# A minibinder for a bacterial DUF4325 domain-containing protein

The binder covers a patch of loops and neighbouring helices on a bacterial DUF4325 domain-containing protein, where hydrophobic side chains lie alongside small polar residues and arginines. Every structure and effect on binding described here comes from computation, not experiment.

Target sequence: MSYTIDLELYRTKGAKIFTGRDRGREVRIACKIDSVAEQYDKIDIIIPSDLFSINPSFFEELFINVVKKYKEDKFYEKFNFMNKGEYPYEKPLKEAIKRILRENTALD

Starting binder sequence: SRRRERELRARRKARRSFNDLEEEVAHVVGVVLERSRGRNPEIYRETERKFARFKRLVEDYRRSPDKSAESIQRVVRKMARYKREFLDLL

Predicted starting complex, target first:
């Protein structure tokens, strides 16, 4: 059973960047990702086309609770990313996950 | 006291915003520079100059002895303005 979160619904019209920790938090609440992850085995995240950049802090705030709860491997098993464009979202996503898990474990 | 606790919370929030904006601005500037390289030398040059001013703003704050919540919040507002200006170049 899967659920779709289309990030296009959460960007300012015409915006080419997802950015800002506050914005990541707003989207997390609006799309209900934390409760959706508890209800569905698979969550499809659609990355809109024509993005130039996604800030790691945006992803960090969006995924902070689910990454803490499921950890890296289970997170990737649960969340499927569907990139409609060419932006290489994987790098800022990996950075965000590292930050969340480093903070949670207090390892440096 | 409650006043001291409010001040500490405000400083922590502002410091997190400072760190976020420093990273965000550097990332946006990188995108602007890459897209303008060789195609729009005026935007490239202006972006370099404006980013140098942004870096000086950050360095000036770091050297300042005033680390009150108000001081950090003032710098954060300036950094946010820089972010908006760089985003407008995309």
């Amino acid at each position: 059973m899967s659920y779709t979160i289309d990030l296009e619904l959460y960007r300012t019209k015409g915006a080419k960047i997802f950015t800002g920790r506050d914005r990541g938090r707003e989207v997390r609440i609006a799309c209900k990702i934390d409760s959706v992850a508890e209800q569905y085995d698979k969550i499809d995240i659609i990355i809109p086309s024509d993005l130039f950049s996604i800030n790691p802090s945006f992803f960090e705030e969006l995924f902070i609770n689910v990454v803490k709860k499921y950890k890296e491997d289970k997170f990737y098993e649960k969340f499927n990313f569907m990139n409609k464009g060419e932006y290489p979202y994987e790098k800022p996503l990996k950075e965000a996950i590292k930050r969340i898990l480093r903070e949670n474990t207090a390892l440096d | 006291s409650r006043r001291r606790e409010r001040e500490l919370r405000a400083r922590r929030k502002a410091r997190r915003s400072f760190n976020d904006l420093e990273e965000e601005v550097a990332h946006v500037v990188g995108v602007v520079l890459e897209r303008s390289r060789g195609r729009n030398p005026e935007i490239y040059r202006e972006t370099e100059r404006k980013f140098a001013r942004f870096k000086r703003l950050v360095e000036d704050y770091r050297r300042s002895p005033d680390k009150s919540a108000e001081s950090i919040q003032r710098v954060v507002r300036k950094m946010a303005r820089y972010k908006r200006e760089f985003l407008d170049l995309l």

The 90-residue binder begins with most of its contacts on helix 1. Its Asp20 and Glu23 form salt bridges with target Arg21 and Arg99, respectively, Glu24 rests on target Gly20, and His27 hydrogen-bonds to target Ser53. Binder Val31, Arg35 and Leu90 gather around target Phe52, while binder Leu87 meets target Ile17. All mutations are in the binder, and each step starts from the best design so far, the current lead.

## Step 1: R35V

Problem: Could R35V cost the binder some of its grip on the target?

Solution: Yes, the predicted grip loosens. Binder Arg35, on helix 1, lies against target Phe52, whereas the valine variant cannot be placed reliably. Valine may be too short to reach the aromatic ring. Arg35 stays.

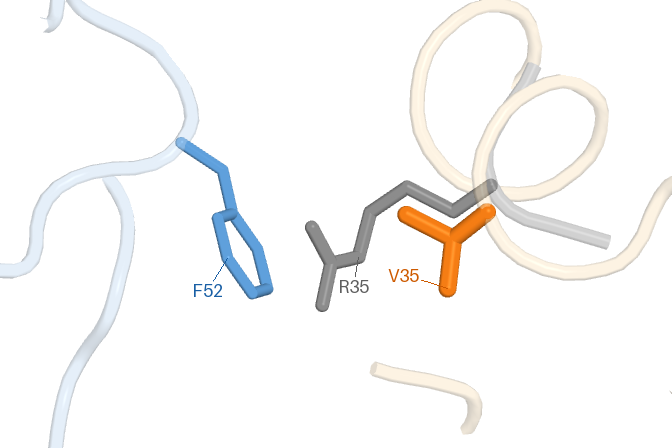
R35V is shown beside target Phe52, with the old side chain gray, the new one orange and the target blue. The close-ups each come from a single predicted structure, whose polar contacts are dashed; a bond that most other predictions lack is treated as absent in the text.

## Step 2: E24T

Problem: Is E24T likely to make the binder stickier toward the target?

Solution: Yes, it is predicted to be far stickier. On helix 1, glutamate rests on target Gly20, while threonine sits against target Thr19. Binder Asp20 also gains contact with target Gly20 and a hydrogen bond to the backbone of target Arg21. The shorter side chain may let the helix settle closer. This variant becomes the current lead.

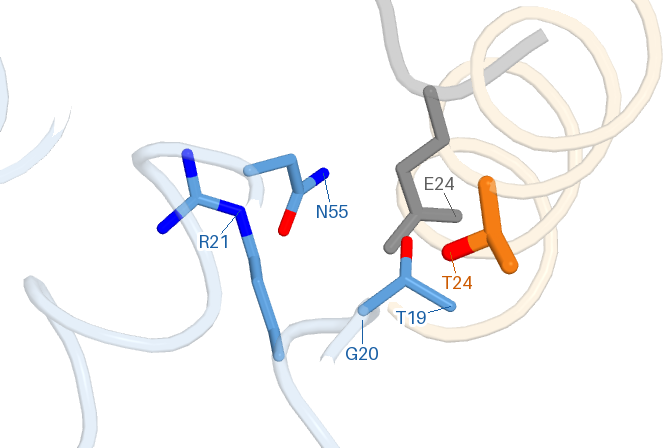
E24T is shown with target Thr19, Gly20, Arg21 and Asn55.

## Step 3: H27N and V31I

Problem: For binding, is the variant with H27N and V31I an upgrade or a downgrade?

Solution: A large predicted downgrade. On helix 1, His27 hydrogen-bonds to target Thr19 and Ser53 and nestles among target Ile17, Ile54 and Asn55. Binder Val31 touches target Ile17 and Phe52. The variant has no dependable placement. Asparagine may not fill the ring's space, or isoleucine may crowd its neighbours. Neither is kept.

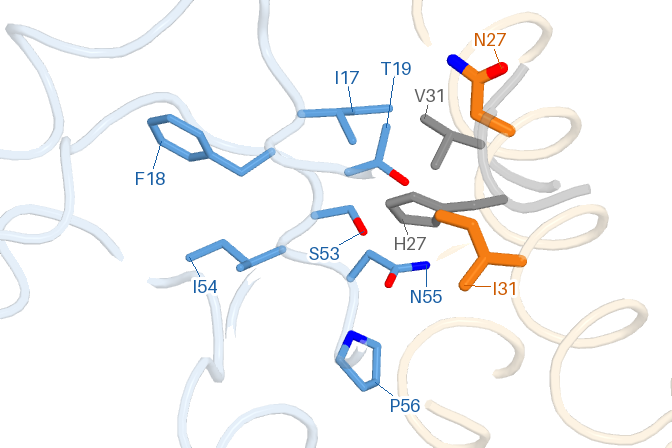
H27N and V31I appear with target residues including Ile17, Thr19, Ser53 and Asn55.

## Step 4: R15Q

Problem: If R15Q were the only difference from the current lead, would binding remain the same?

Solution: Yes, predicted binding is about the same. Neither side chain at this helix 1 position makes lasting contact with the target, so its charge seems dispensable. The current lead is unchanged.

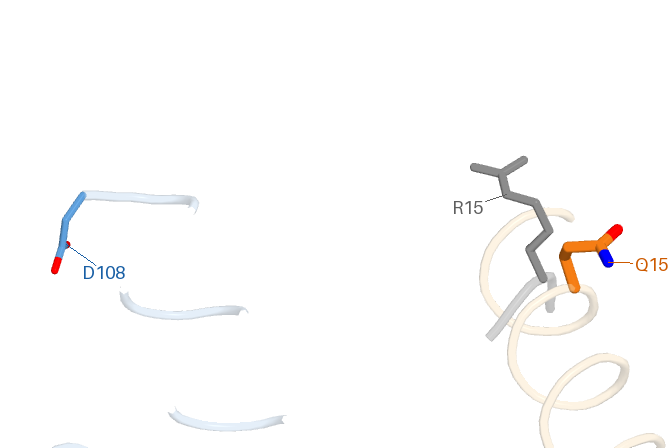
R15Q is shown with target Asp108.

## Step 5: D20I

Problem: A colleague thinks the D20I variant binds more poorly than the current lead. Do you agree?

Solution: Yes, predicted binding is far poorer, and the binder's position becomes uncertain. Asp20, on helix 1, hydrogen-bonds to the backbone of target Arg21 and Asp22, despite the latter's like charge. Isoleucine's side chain cannot form these bonds, which probably contributes to the loss. The mutation is dropped.

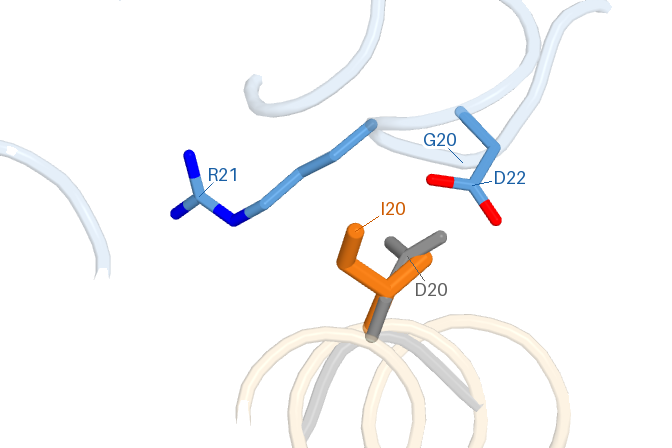
D20I is overlaid on the earlier design's pose, with target Gly20, Arg21 and Asp22.

## Step 6: R15Q, E23K and L90Y

Problem: Which direction does binding move with R15Q, E23K and L90Y?

Solution: Sharply downward in the prediction, with no trustworthy arrangement of the complex. Glu23, on helix 1, forms salt bridges with target Arg21 and Arg99, which could repel lysine. The binder's terminal Leu90 touches target Ile17 and Phe52, where tyrosine may be too bulky. R15Q alone changes little, so suspicion falls on the other two. None is kept.

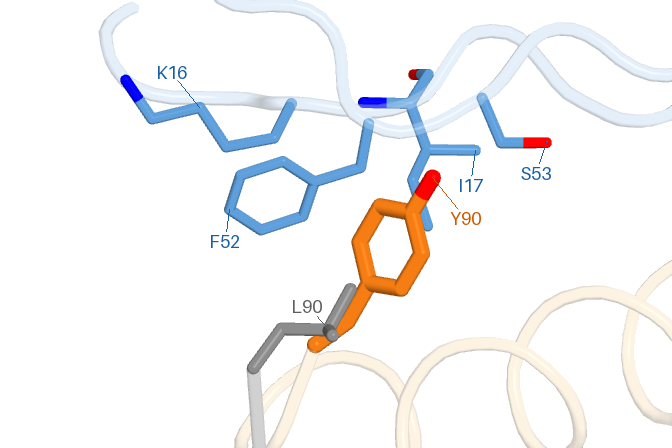
L90Y is overlaid on the earlier design's pose, with target Lys16, Ile17, Phe52 and Ser53.

## Step 7: E23K, V28F and L90K

Problem: Could E23K, V28F and L90K weaken the binder's hold?

Solution: Yes, the modelled hold weakens greatly, and no clear binding position emerges. Lysine again replaces the acid facing the target's arginines, and another replaces hydrophobic Leu90. Binder Val28, on helix 1, only grazes target Thr19, but phenylalanine might crowd it. Any of these could be responsible, and all are discarded.

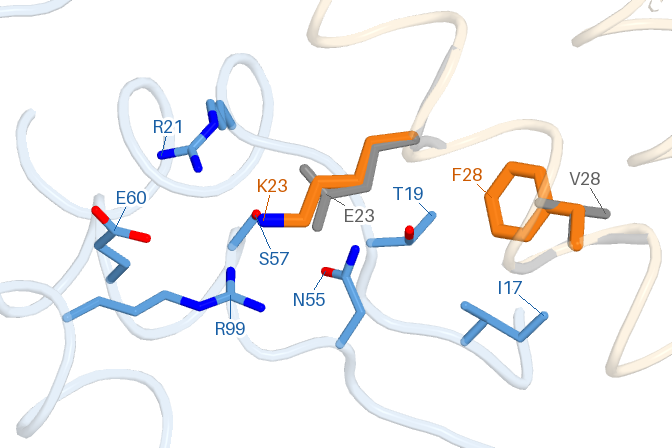
E23K and V28F are overlaid on the earlier design's pose, with target residues including Thr19, Arg21 and Arg99.

## Step 8: R2T, E23D and I43V

Problem: Are R2T, E23D and I43V likely to make the binder stickier?

Solution: Yes, it is expected to be stickier. Binder Asp23 gives up glutamate's salt bridges, retains a hydrogen bond to target Ser57 and adds one to target Asn55. Binder Leu87 regains its starting contact with target Ile17. Binder positions 2, in a loop, and 43, on helix 2, have no steady partner before or after. The shorter acid is thus the likeliest cause, though it is not tested alone. All three enter the current lead.

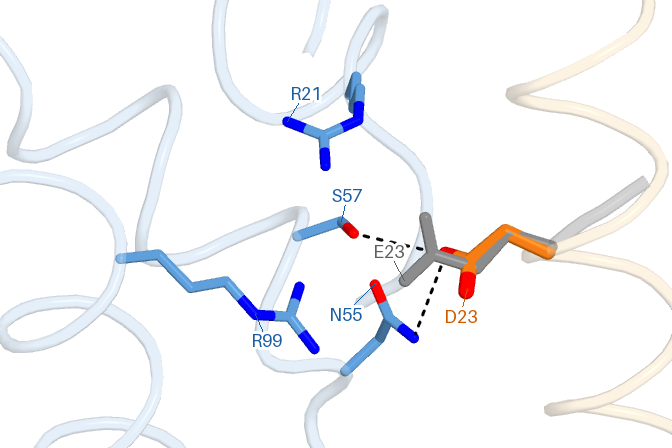
E23D is shown with target Arg21, Asn55, Ser57 and Arg99.

## Step 9: R4A, A26V and L87Q

Problem: Do R4A, A26V and L87Q amount to an upgrade or a downgrade?

Solution: A large computed downgrade, leaving the binder's placement in doubt. Leu87, on helix 3, lies against target Ile17, a poor match for polar glutamine. Arg4 and Ala26 make no persistent target contact, though replacing them could disturb helix 1. The causes cannot be separated, and none of the mutations is kept.

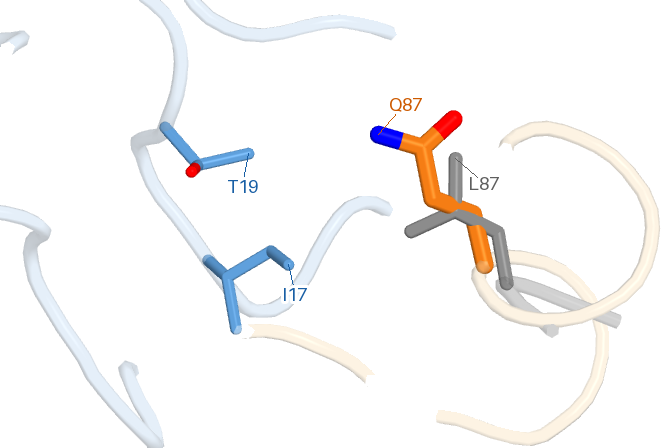
L87Q is overlaid on the earlier design's pose, with target Ile17 and Thr19.

## Step 10: D23S and L87I

Problem: If D23S and L87I were the only differences from the current lead, would binding remain the same?

Solution: No, predicted binding decreases greatly, and the new contacts are unresolved. Serine is shorter and uncharged, so it may miss binder Asp23's hydrogen bonds to target Asn55 and Ser57. Isoleucine, branched nearer the backbone, may fit target Ile17 less well than leucine. Both are dropped.

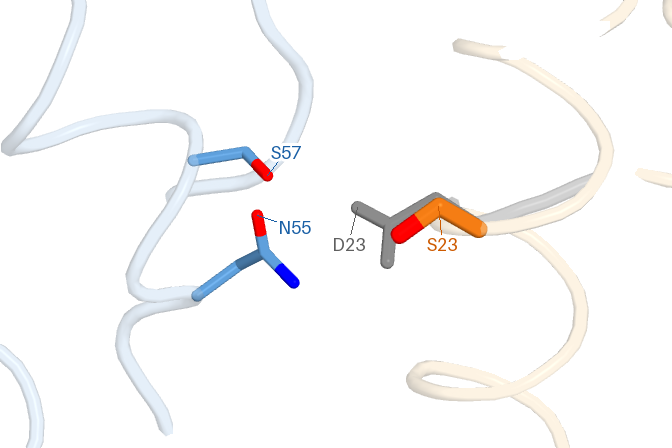
D23S is overlaid on the earlier design's pose, with target Asn55 and Ser57.

## Step 11: R16K and D20N

Problem: A colleague expects poorer binding with R16K and D20N. What is your opinion?

Solution: The prediction agrees: binding is far poorer, with no reliable complex. On helix 1, Arg16 has no steady target partner, while Asp20 touches target Gly20 and hydrogen-bonds to the backbone of target Arg21. Asparagine may weaken that bond, but the contacts do not establish which mutation matters. The pair is discarded.

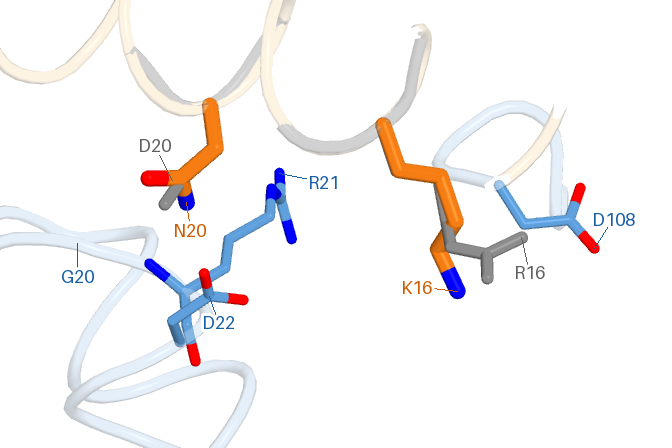
D20N and R16K are overlaid on the earlier design's pose, with target Gly20, Arg21, Asp22 and Asp108.

## Step 12: D20N and E48Q

Problem: Which direction does binding move with D20N and E48Q?

Solution: Upward, in the prediction. Yet binder Asn20 loses the backbone hydrogen bond and merely brushes target Arg21 and Asp22, while binder Leu87 leaves target Ile17. Position 48, on helix 2, has no stable target contact either way. Relief of repulsion from target Asp22 may help, but step 11 shares D20N, so the accompanying mutation seems to matter in a way the contacts do not explain. Both mutations join the current lead.

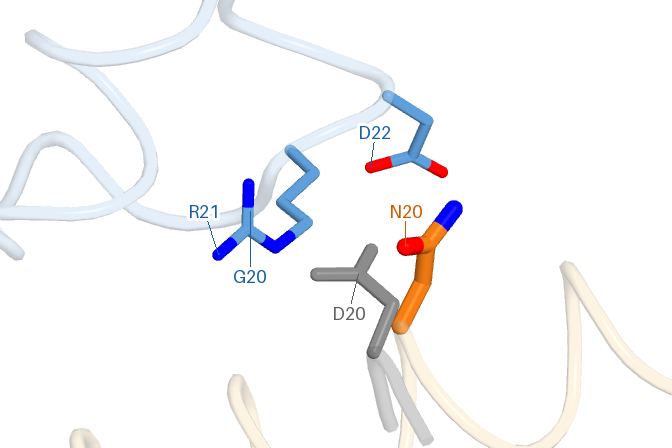
D20N is shown with target Gly20, Arg21 and Asp22.

## Step 13: V25G

Problem: Could V25G cost the binder some of its grip?

Solution: Yes, the predicted grip loosens greatly, and the binder cannot be positioned with confidence. Binder Val25 makes no lasting target contact, so the effect is probably indirect: flexible glycine may destabilize helix 1. Val25 stays.

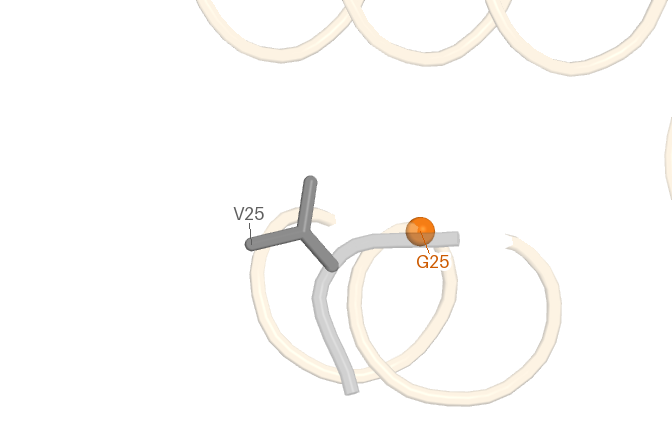
V25G is shown with no target residue close enough to draw.

## Step 14: E34R

Problem: Is E34R likely to make the binder stickier?

Solution: No, it is predicted to be less sticky. Glu34, on helix 1, has no steady target contact, and arginine only skims target Phe52 and Ser53. This does little to explain the loss, though added positive charge might unsettle binder Arg35. Glu34 stays.

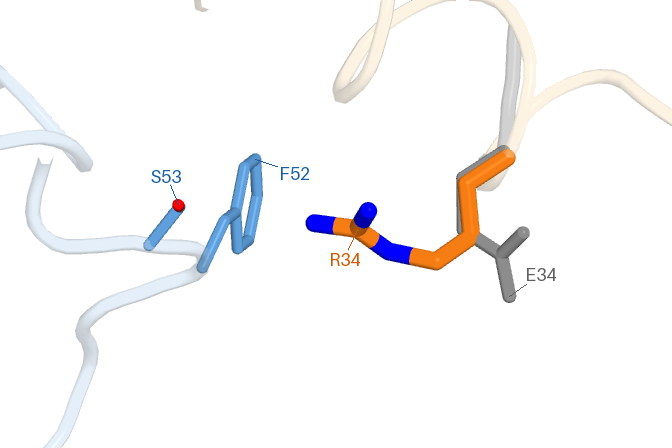
E34R is shown with target Phe52 and Ser53.

## Step 15: E42R

Problem: For binding, is E42R an upgrade or a downgrade?

Solution: Neither; the prediction is a sideways move. This helix 2 position does not engage the target with either side chain, which may be why it tolerates charge reversal. The current lead stands.

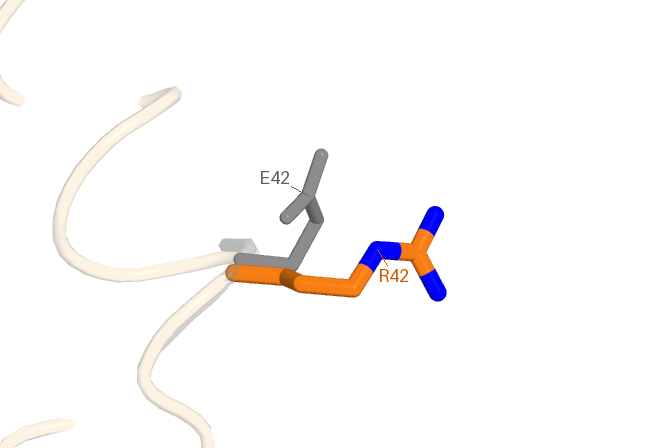
E42R is shown with no target residue within drawing range.

## Step 16: Y61A

Problem: With Y61A as the only difference, would binding remain the same?

Solution: Yes, computed binding is about the same. Neither tyrosine nor alanine at this helix 2 position holds a target contact, so the interface appears not to need the ring. The mutation is not carried forward.

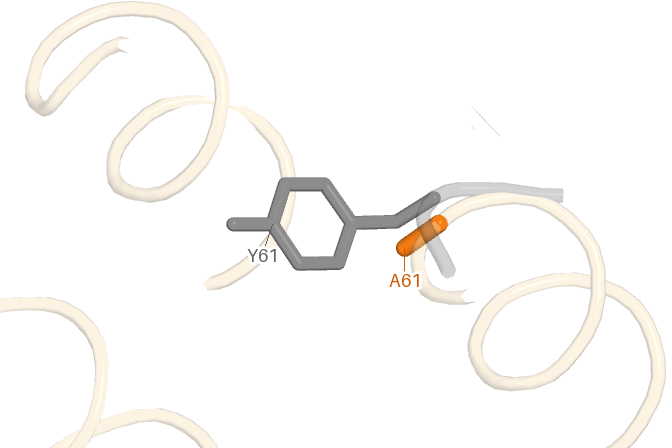
Y61A is shown with no target residue near enough to include.

## Step 17: K50L

Problem: A colleague suspects that K50L weakens binding. Is that so?

Solution: Yes, predicted binding is much weaker, and the complex is uncertain. Lys50, on helix 2, has no steady target partner, so contacts do not explain this. An extra hydrophobic side chain might alter how the binder's helices pack. Lys50 stays.

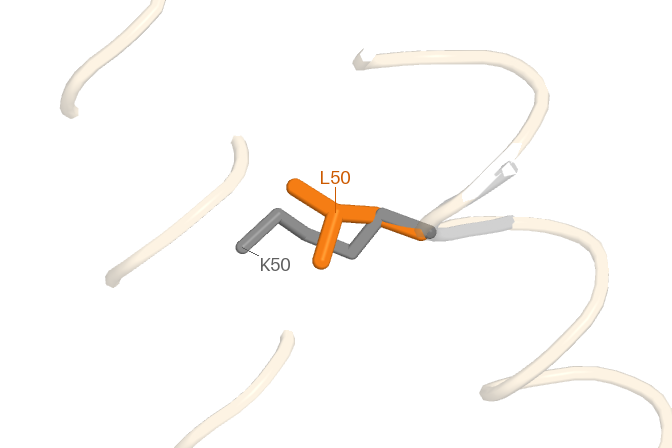
K50L is overlaid on the earlier design's pose, with no target residue close enough to draw.

## Step 18: N20T, D23E and H27L

Problem: Which direction does binding move with N20T, D23E and H27L?

Solution: Steeply downward in the prediction, with no convincing placement. All three lie on helix 1. Leucine cannot reproduce His27's hydrogen bonds to target Thr19 and Ser53, and glutamate may be too long to bond to both target Asn55 and Ser57. Threonine replaces an asparagine that only lightly meets the target. No single cause is isolated, and none of the three is kept.

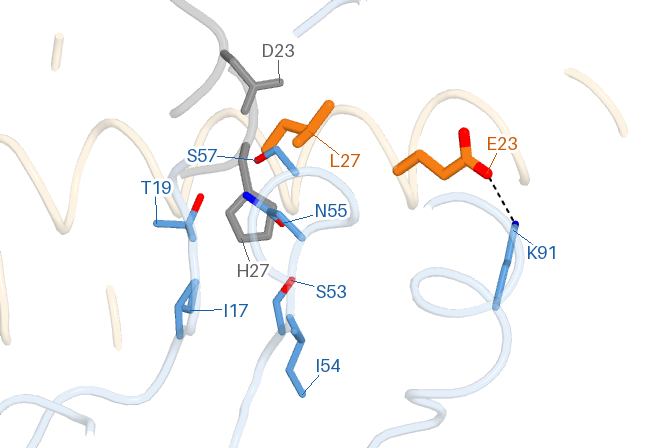
H27L and D23E appear with target residues including Thr19, Ser53, Asn55 and Ser57.

## What this target wants from a binder

The best design comes from step 12 and carries R2T, D20N, E23D, E24T, I43V and E48Q. It is predicted to bind far better than the starting design, with a confidently modelled interface.

Final binder sequence: STRRERELRARRKARRSFNNLEDTVAHVVGVVLERSRGRNPEVYRETQRKFARFKRLVEDYRRSPDKSAESIQRVVRKMARYKREFLDLL

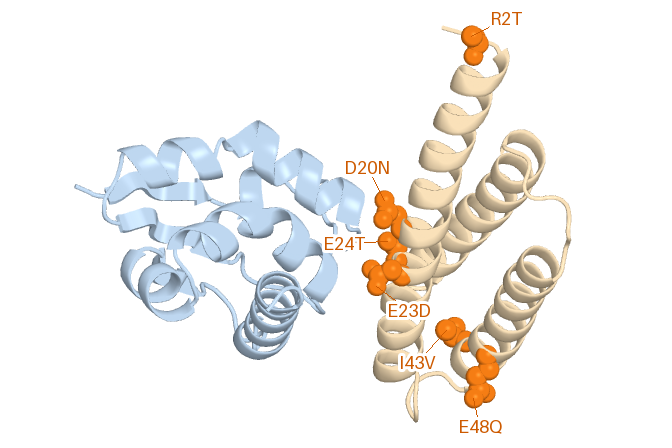
The final complex shows the target in pale blue and the binder in pale orange, with side chains that differ from the start as orange spheres.

The predictions favor an interface carried by helix 1, with compact polar side chains facing the target's polar patch. Binder Asp23 hydrogen-bonds to target Asn55 and Ser57, binder Thr24 fits against target Thr19, and binder His27 combines ring packing with hydrogen bonds to target Thr19 and Ser53. Only Thr24's benefit is shown in isolation. Nearby, they favor hydrocarbon surface: binder Val31 against target Ile17 and Phe52, the long binder Arg35 against that same phenylalanine, and binder Leu90 against that isoleucine. Binder position 20 appears to suit a small polar residue, with asparagine's value depending on the accompanying mutation.

The predictions argue against isoleucine at binder position 20, arginine at 34 and valine at 35. They also disfavor combinations that put lysine at 23 or replace His27, Leu87 or Leu90. Finally, positions without target contacts still need care: glycine at 25 and leucine at 50 each sharply reduce predicted binding.